# Substitutions in a nanobody against a Microbacteriaceae DNA mismatch repair protein

Target, a DNA mismatch repair protein from Microbacteriaceae (possibly a single domain): MSAIATNATRTREPFPDVVPGLQISPAAPGLWRVTRPQGAVLGHIEQRGVGAELRFGAKRLVAGGIRSIELGEFWSSRDAAEVFR

Starting nanobody, numbered sequentially along the chain: QVQLVESGGGLVQAGASLRLSCAASGSILSSGSYLLGWYRQAPGKQRELVAAIFGRNGRTNYADSVKGRFTISRDRAKNMVYLQMNSLKPEDTAVYYCNFVKVSDDSAIVSWGQGTQVTVSS

In silico complex, binder last:
């Protein structure tokens, strides 16, 4: 009978924007991997918060992928991606 | 690294205007691909993005709470970034920080200023 039908885990959702010069693909729920076409991984974009407090964080991978540097937190997914260009 | 120094903060009444300035070291704003931002942090809250301008194409973006009231701009020749703040409200009270981000193939430069206090009294 009725249960709340929910997609309780946000599976690997496509990134909502097409950003020239970047490939942005799902890596986990609320997490996207940013690469150049035919290139190494530049970093990641992740969802933070919910509803009106939703933000997108961008991190640059450095030291061969061992560490990351916080690039900023943005109100839109497009802005988070634009920082990689 | 890049040094950033903010100025222009102060105590004003609600409805007033202020213009914040951020002086950047060197000629960093003449080079193409970077992000400049103004963030703010109110007591007991996390720092939040207020406005950003992208160096490559001049695109700007704003927090919903400041749209129509705040304008970010830059002067590349003078290495200056500005935040024009109009129709100030008590909830705009915060320390405002200038931020510079430049990403390269295998690194990134992330710089912050020391901040300038804006206080808006009712």
């Amino acid at each position: 009978m009725s249960a709340i039908a929910t997609n309780a885990t946000r599976t690997r959702e496509p990134f909502p924007d097409v950003v020239p010069g970047l490939q942005i693909s799902p890596a986990a729920p609320g997490l996207w991997r940013v690469t150049r076409p035919q290139g190494a991984v530049l970093g990641h974009i992740e969802q933070r918060g919910v509803g009106a407090e939703l933000r997108f964080g961008a991190k640059r991978l450095v030291a061969g992928g061992i560490r990351s540097i916080e690039l900023g937190e943005f109100w839109s997914s497009r802005d988070a991606a634009e920082v990689f260009r | 690294q890049v040094q950033l120094v903010e100025s222009g903060g102060g105590l004003v009444q609600a409805g007033a205007s202020l213009r914040l300035s951020c002086a950047a070291s060197g000629s960093i704003l003449s080079s193409g691909s970077y992000l400049l931002g103004w963030y703010r942090q109110a007591p007991g809250k996390q720092r939040e993005l207020v406005a950003a301008i992208f160096g490559r194409n001049g695109r700007t973006n704003y927090a919903d709470s400041v749209k129509g009231r705040f304008t970010i701009s830059r002067d590349r020749a003078k290495n200056m970034v500005y935040l024009q703040m109009n129709s100030l409200k008590p909830e705009d009270t915060a320390v405002y920080y200038c931020n510079f981000v430049k990403v390269s193939d295998d690194s990134a430069i992330v710089s912050w200023g020391q901040g300038t206090q804006v206080t808006v009294s009712s």

All structures and binding effects described here are computed predictions, and none has been measured.

1. The first design changes the binder's Lys102 to Arg in CDR3, where the lysine has no stable contact with the target. The substitution is predicted to leave the stability of the complex about unchanged. Arginine finds no partner either and keeps the same charge, which probably explains the result. The starting nanobody remains the parent sequence.

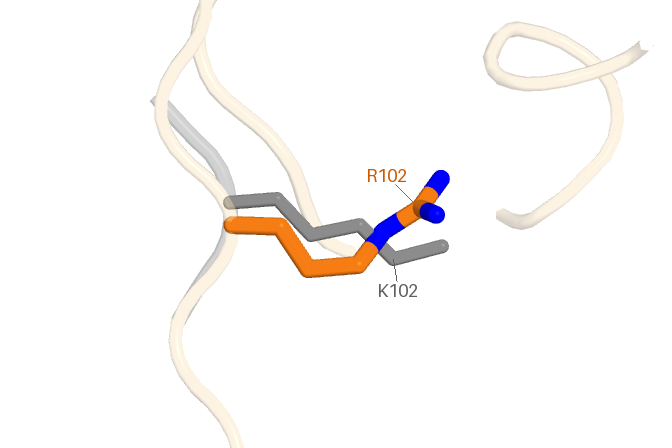
Lys102 to Arg, with the old side chain gray and the new one orange; target residues, blue in these close-ups, are too distant to appear here. The close-ups each come from a single predicted structure, whose polar contacts are dashed; the description keeps to bonds found in a majority of the models.

2. Binder Val110, in CDR3, only grazes the target's Ile69, Glu70 and Leu71. Compared with the parent sequence, Val110 to Arg produces looser predicted binding. No reliable bound structure emerges, but a long, charged side chain may fit poorly beside this partly hydrophobic stretch. Valine stays.

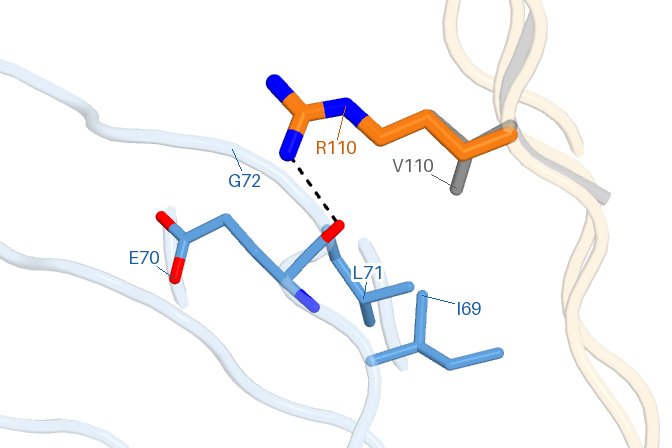
Val110 to Arg, with target Ile69, Glu70, Leu71 and Gly72.

3. Phe54 to Asn replaces a CDR2 ring that rests against Asp79 and Glu82 on a target helix. It shifts predicted binding unfavorably, and the binder's placement becomes uncertain. A small amide probably cannot cover the helix surface as the ring does, so phenylalanine is retained.

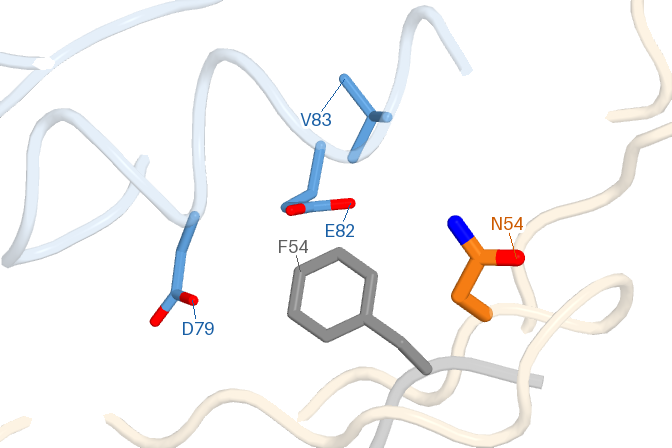
Phe54 to Asn, with target Asp79, Glu82 and Val83.

4. Leu35 to Tyr alters a CDR1 residue that lies against the target's Phe74 and Val83. The change greatly helps predicted binding. Tyrosine keeps those contacts and adds a hydrogen bond to the backbone of target Leu71, while binder Val103 gains contact with target Phe84. This hydrophobic patch, edged by accessible backbone, may suit a side chain that can both pack and hydrogen-bond. The design becomes the parent sequence.

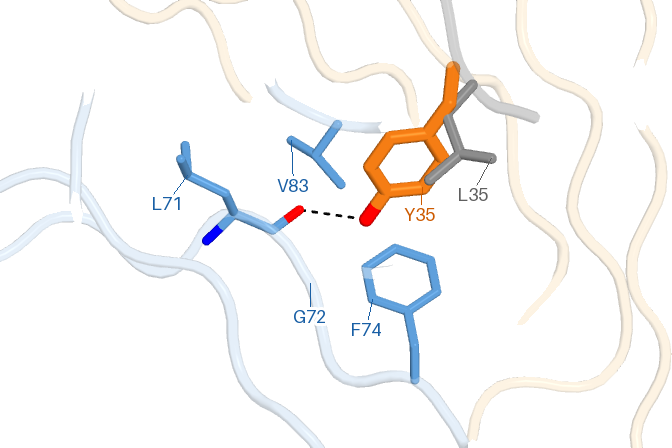
Leu35 to Tyr, with target Leu71, Gly72, Phe74 and Val83.

5. Binder Ser33, in CDR1, hydrogen-bonds to the backbone of Arg85, the last residue of the target chain. After Ser33 to Asn, predicted binding is much worse than that of the parent sequence. Asparagine keeps the bond and also presses against Arg85, but the binder loses its Tyr35 bond to target Leu71 and its Val103 contact with target Phe84. The extra bulk may nudge the binder out of position. Serine stays.

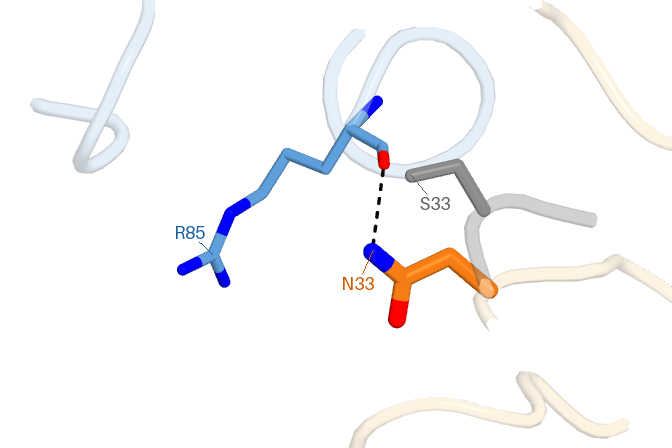
Ser33 to Asn, with target Arg85.

6. Ser33 to Leu puts a hydrophobic side chain in place of the same serine, the one bonded to target Arg85. It makes the modelled interaction much weaker, with no dependable docking arrangement, and is discarded. Since polar and nonpolar replacements both fare badly, limited room is the likelier explanation.

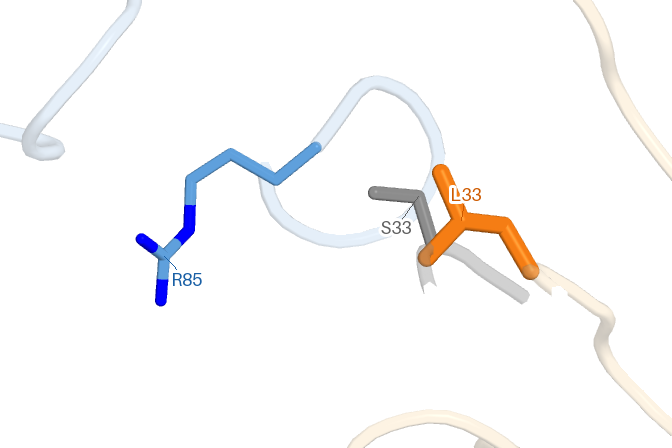
Ser33 to Leu, with target Arg85.

7. Binder Asp105, in CDR3, lies against target Arg36 and forms a salt bridge with it, while its backbone hydrogen-bonds to target Arg60. Asp105 to Phe is predicted to destabilize the complex. The backbone bond survives, but the Arg36 contacts vanish, as does the bond from binder Tyr35 to target Leu71. New contacts from binder Val103 and Ser107 to Arg60 apparently cannot make up for the lost charge pair. Aspartate is kept.

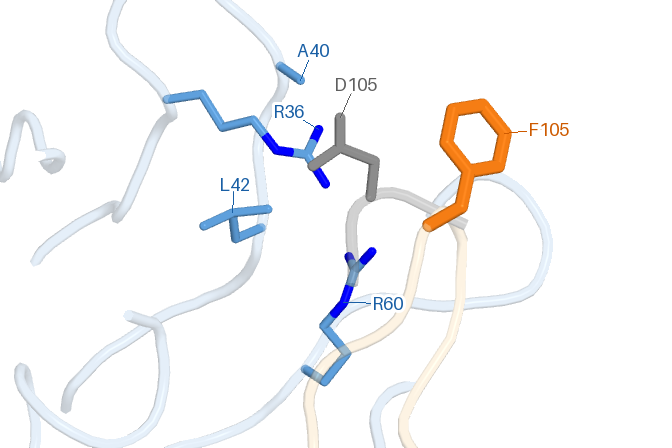
Asp105 to Phe, with target Arg36, Ala40, Leu42 and Arg60.

8. Val101 to Asn changes a CDR3 residue that sits against target Leu71. It produces far looser predicted binding, and the complex cannot be modelled with confidence. The side chains are similar in size, so the likely cost is placing a polar amide on a hydrophobic surface. Valine remains.

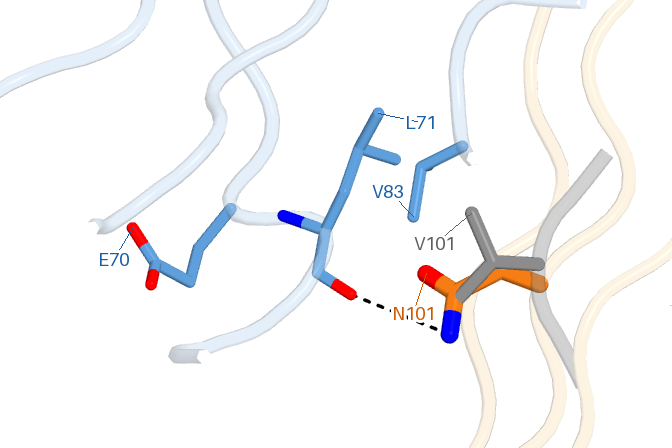
Val101 to Asn, with target Glu70, Leu71 and Val83.

9. Binder Ser104, in CDR3, engages the target only through a backbone hydrogen bond to Arg60. Ser104 to Trp shifts computed binding unfavorably. The bond persists and the indole gains no contact, while neighboring Val103 loses touch with target Phe84. Such a large side chain may disturb the loop's shape. The substitution is dropped.

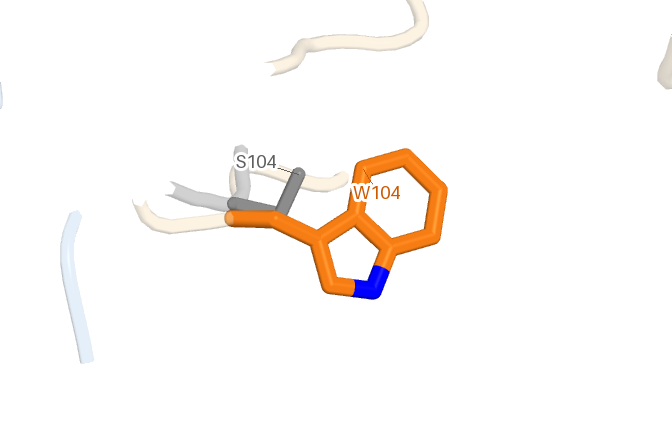
Ser104 to Trp, with no target residue near enough to draw.

10. Asp105 to Ser replaces the binder's salt-bridge partner for target Arg36 with a small, neutral residue. The change hurts predicted binding. The backbone bond to Arg60 again survives without the Arg36 contacts, and binder Tyr35 and Val103 lose contacts too. With both small and large neutral residues faring worse, the negative charge seems to be what matters here, and it is retained.

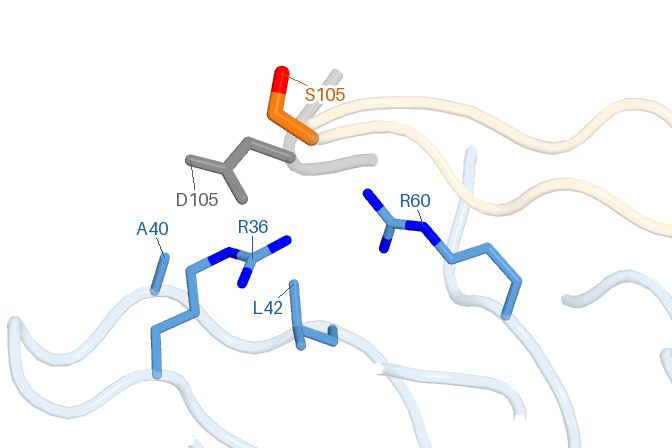
Asp105 to Ser, with target Arg36, Ala40, Leu42 and Arg60.

11. In the current parent sequence, binder Phe54 spans the target's Phe74, Asp79, Glu82 and Val83. Predicted binding after Phe54 to Leu is much worse, and no convincing bound structure is found. Together with the asparagine result, this suggests that the site needs a broad, flat ring and that hydrophobicity alone is insufficient. Phenylalanine stays.

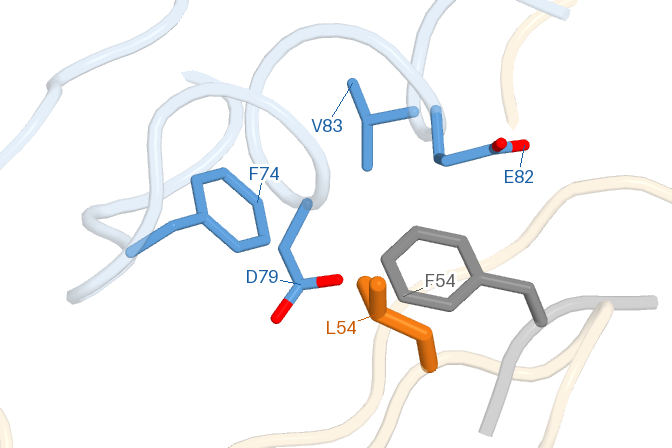
Phe54 to Leu, with target Phe74, Asp79, Glu82 and Val83.

12. Ser104 to Val revisits the binder residue whose backbone bonds to target Arg60. It makes the predicted interaction stronger. That bond remains, binder Val103 and Ser107 now also engage Arg60, and binder Asn61 meets target Trp75, although some contacts go, including the Tyr35 bond to target Leu71. Valine's side chain touches nothing on the target. Unlike tryptophan, it is compact and β-branched, and it may steady an extended backbone alongside the target strand. This design is the new parent sequence.

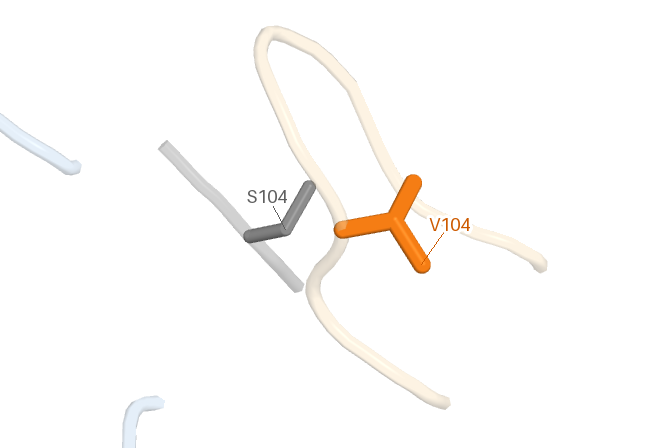
Ser104 to Val, with no target residue near enough to draw.

13. Binder Arg59, in CDR2, sits close to the like-charged target Arg78. Arg59 to Phe is predicted to destabilize the complex severely, leaving the binding geometry unresolved. Removing a repulsion might seem helpful, but this arginine forms a salt bridge with target Asp79 in the starting model, and the charged helix face may need a polar partner. Arginine is kept.

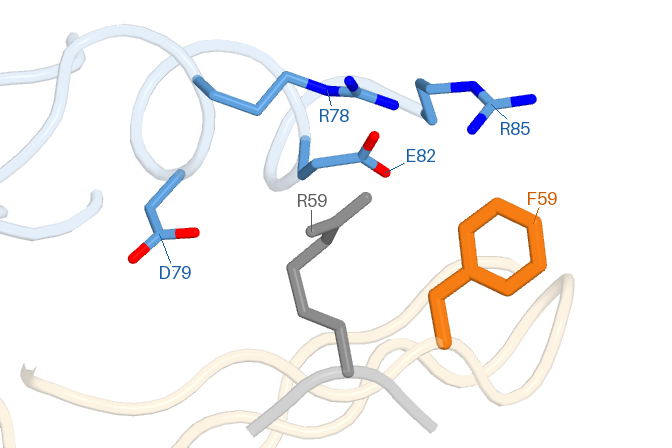
Arg59 to Phe, with target Arg78, Asp79, Glu82 and Arg85.

14. Binder Asn61, in CDR2, touches target Trp75 and hydrogen-bonds to Asp79. Asn61 to Ile produces roughly equivalent predicted binding. Isoleucine gives up the hydrogen bond but nestles against Phe74, Trp75 and Asp79, while contacts elsewhere are both gained and lost. Added packing plausibly offsets the lost bond. The parent sequence is unchanged.

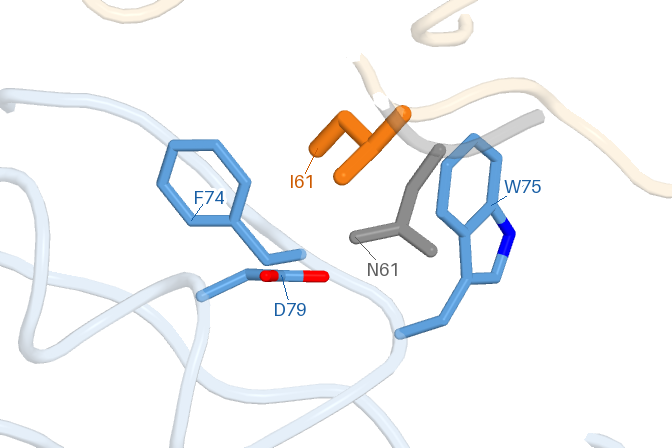
Asn61 to Ile, with target Phe74, Trp75 and Asp79.

15. Ser31 to Gly trims a CDR1 residue with no persistent target contact. It leaves predicted binding about where it was. Glycine makes no contact either, so the position probably contributes little, and serine stays.

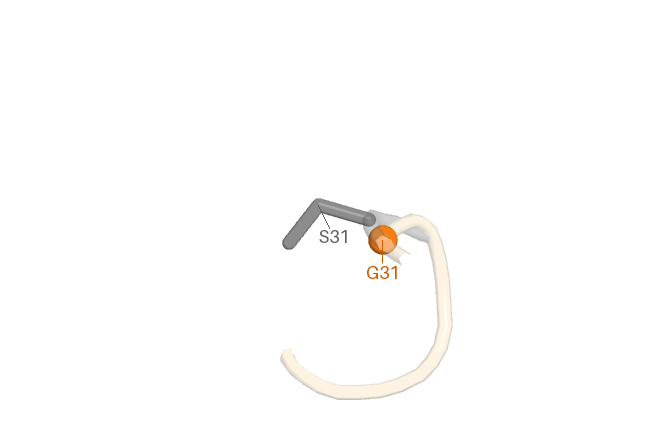
Ser31 to Gly, with no target residue near enough to draw.

16. Binder Tyr35 now rests on target Phe74 and Val83, without its earlier hydrogen bond. The Tyr35 to Asn change is about neutral for predicted binding. Asparagine loses Phe74 but touches Val83 and hydrogen-bonds to its backbone. The binder's framework also shifts its contacts, with Tyr39 bonding to the backbone of target Glu73 and Gln46 to target Arg55. These gains may compensate for the missing ring. Tyrosine is carried forward.

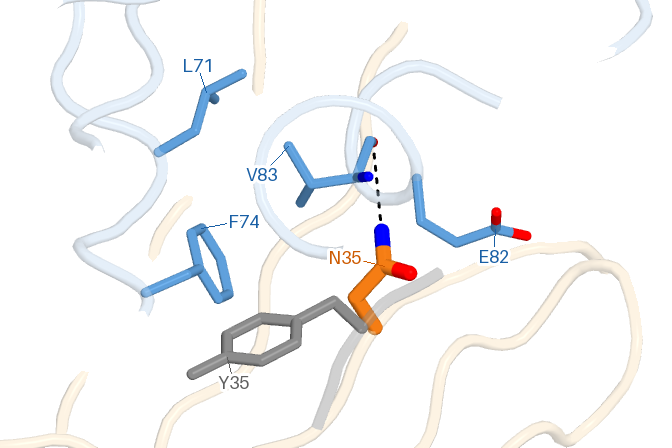
Tyr35 to Asn, with target Leu71, Phe74, Glu82 and Val83.

17. Ser33 to Gly removes the side chain of the CDR1 serine that bonds to the backbone of target Arg85. Predicted binding is better than that of the parent sequence, and the substitution is kept. Glycine only brushes Arg85, so direct contacts do not explain the gain. Given the results with asparagine and leucine, less bulk or more backbone freedom may let the binder settle more comfortably.

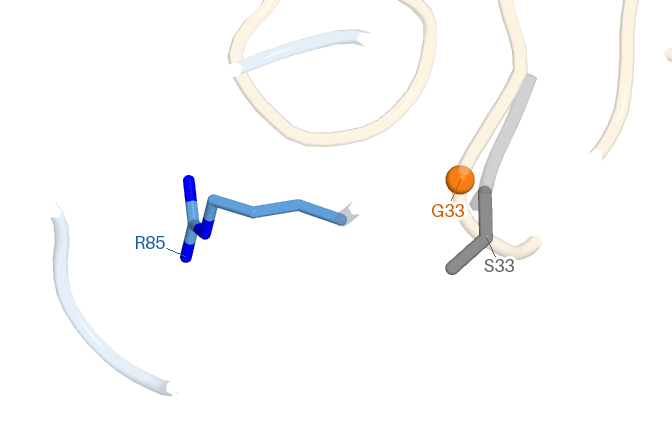
Ser33 to Gly, with target Arg85.

The best design combines Leu35 to Tyr, Ser104 to Val and Ser33 to Gly. It has a confidently modelled interface and is predicted to bind far better than the starting nanobody.

Final sequence: QVQLVESGGGLVQAGASLRLSCAASGSILSSGGYYLGWYRQAPGKQRELVAAIFGRNGRTNYADSVKGRFTISRDRAKNMVYLQMNSLKPEDTAVYYCNFVKVVDDSAIVSWGQGTQVTVSS

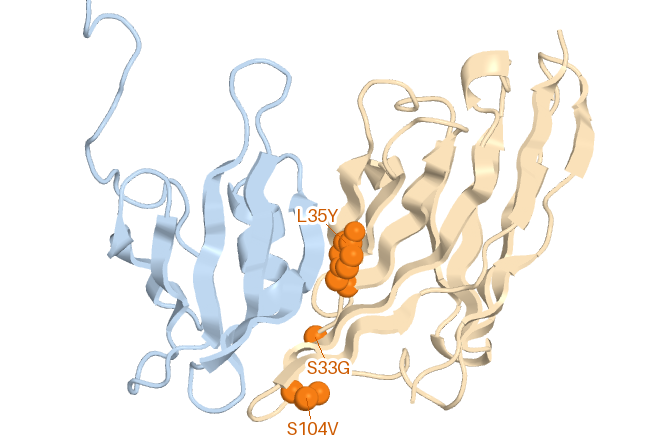
The whole final complex, with the target pale blue, the binder pale orange and side chains that differ from the start shown as orange spheres.

The predictions favor a binder that covers the target's hydrophobic patch at Leu71, Phe74 and Val83 and the adjoining helix face. That calls for an aromatic ring at binder position 54, a nonpolar valine at 101, and tyrosine at 35, where asparagine does about as well. Arginine is preferred over phenylalanine at 59, and it pairs with target Asp79 in the final model. Position 61, beside target Trp75, accepts either asparagine or isoleucine.

Along target Arg60, the predictions favor CDR3 backbone hydrogen bonds, with a compact, branched residue at binder position 104. Aspartate is preferred at 105, although its salt bridge to target Arg36 is not among the final model's contacts. Beside target Arg85, binder position 33 does best as glycine, while the conservative substitutions at 31 and 102 make little difference. The changes to avoid are added bulk at 33, tryptophan at 104, arginine at 110, a polar residue at 101, and loss of the ring at 54 or of the charges at 59 and 105.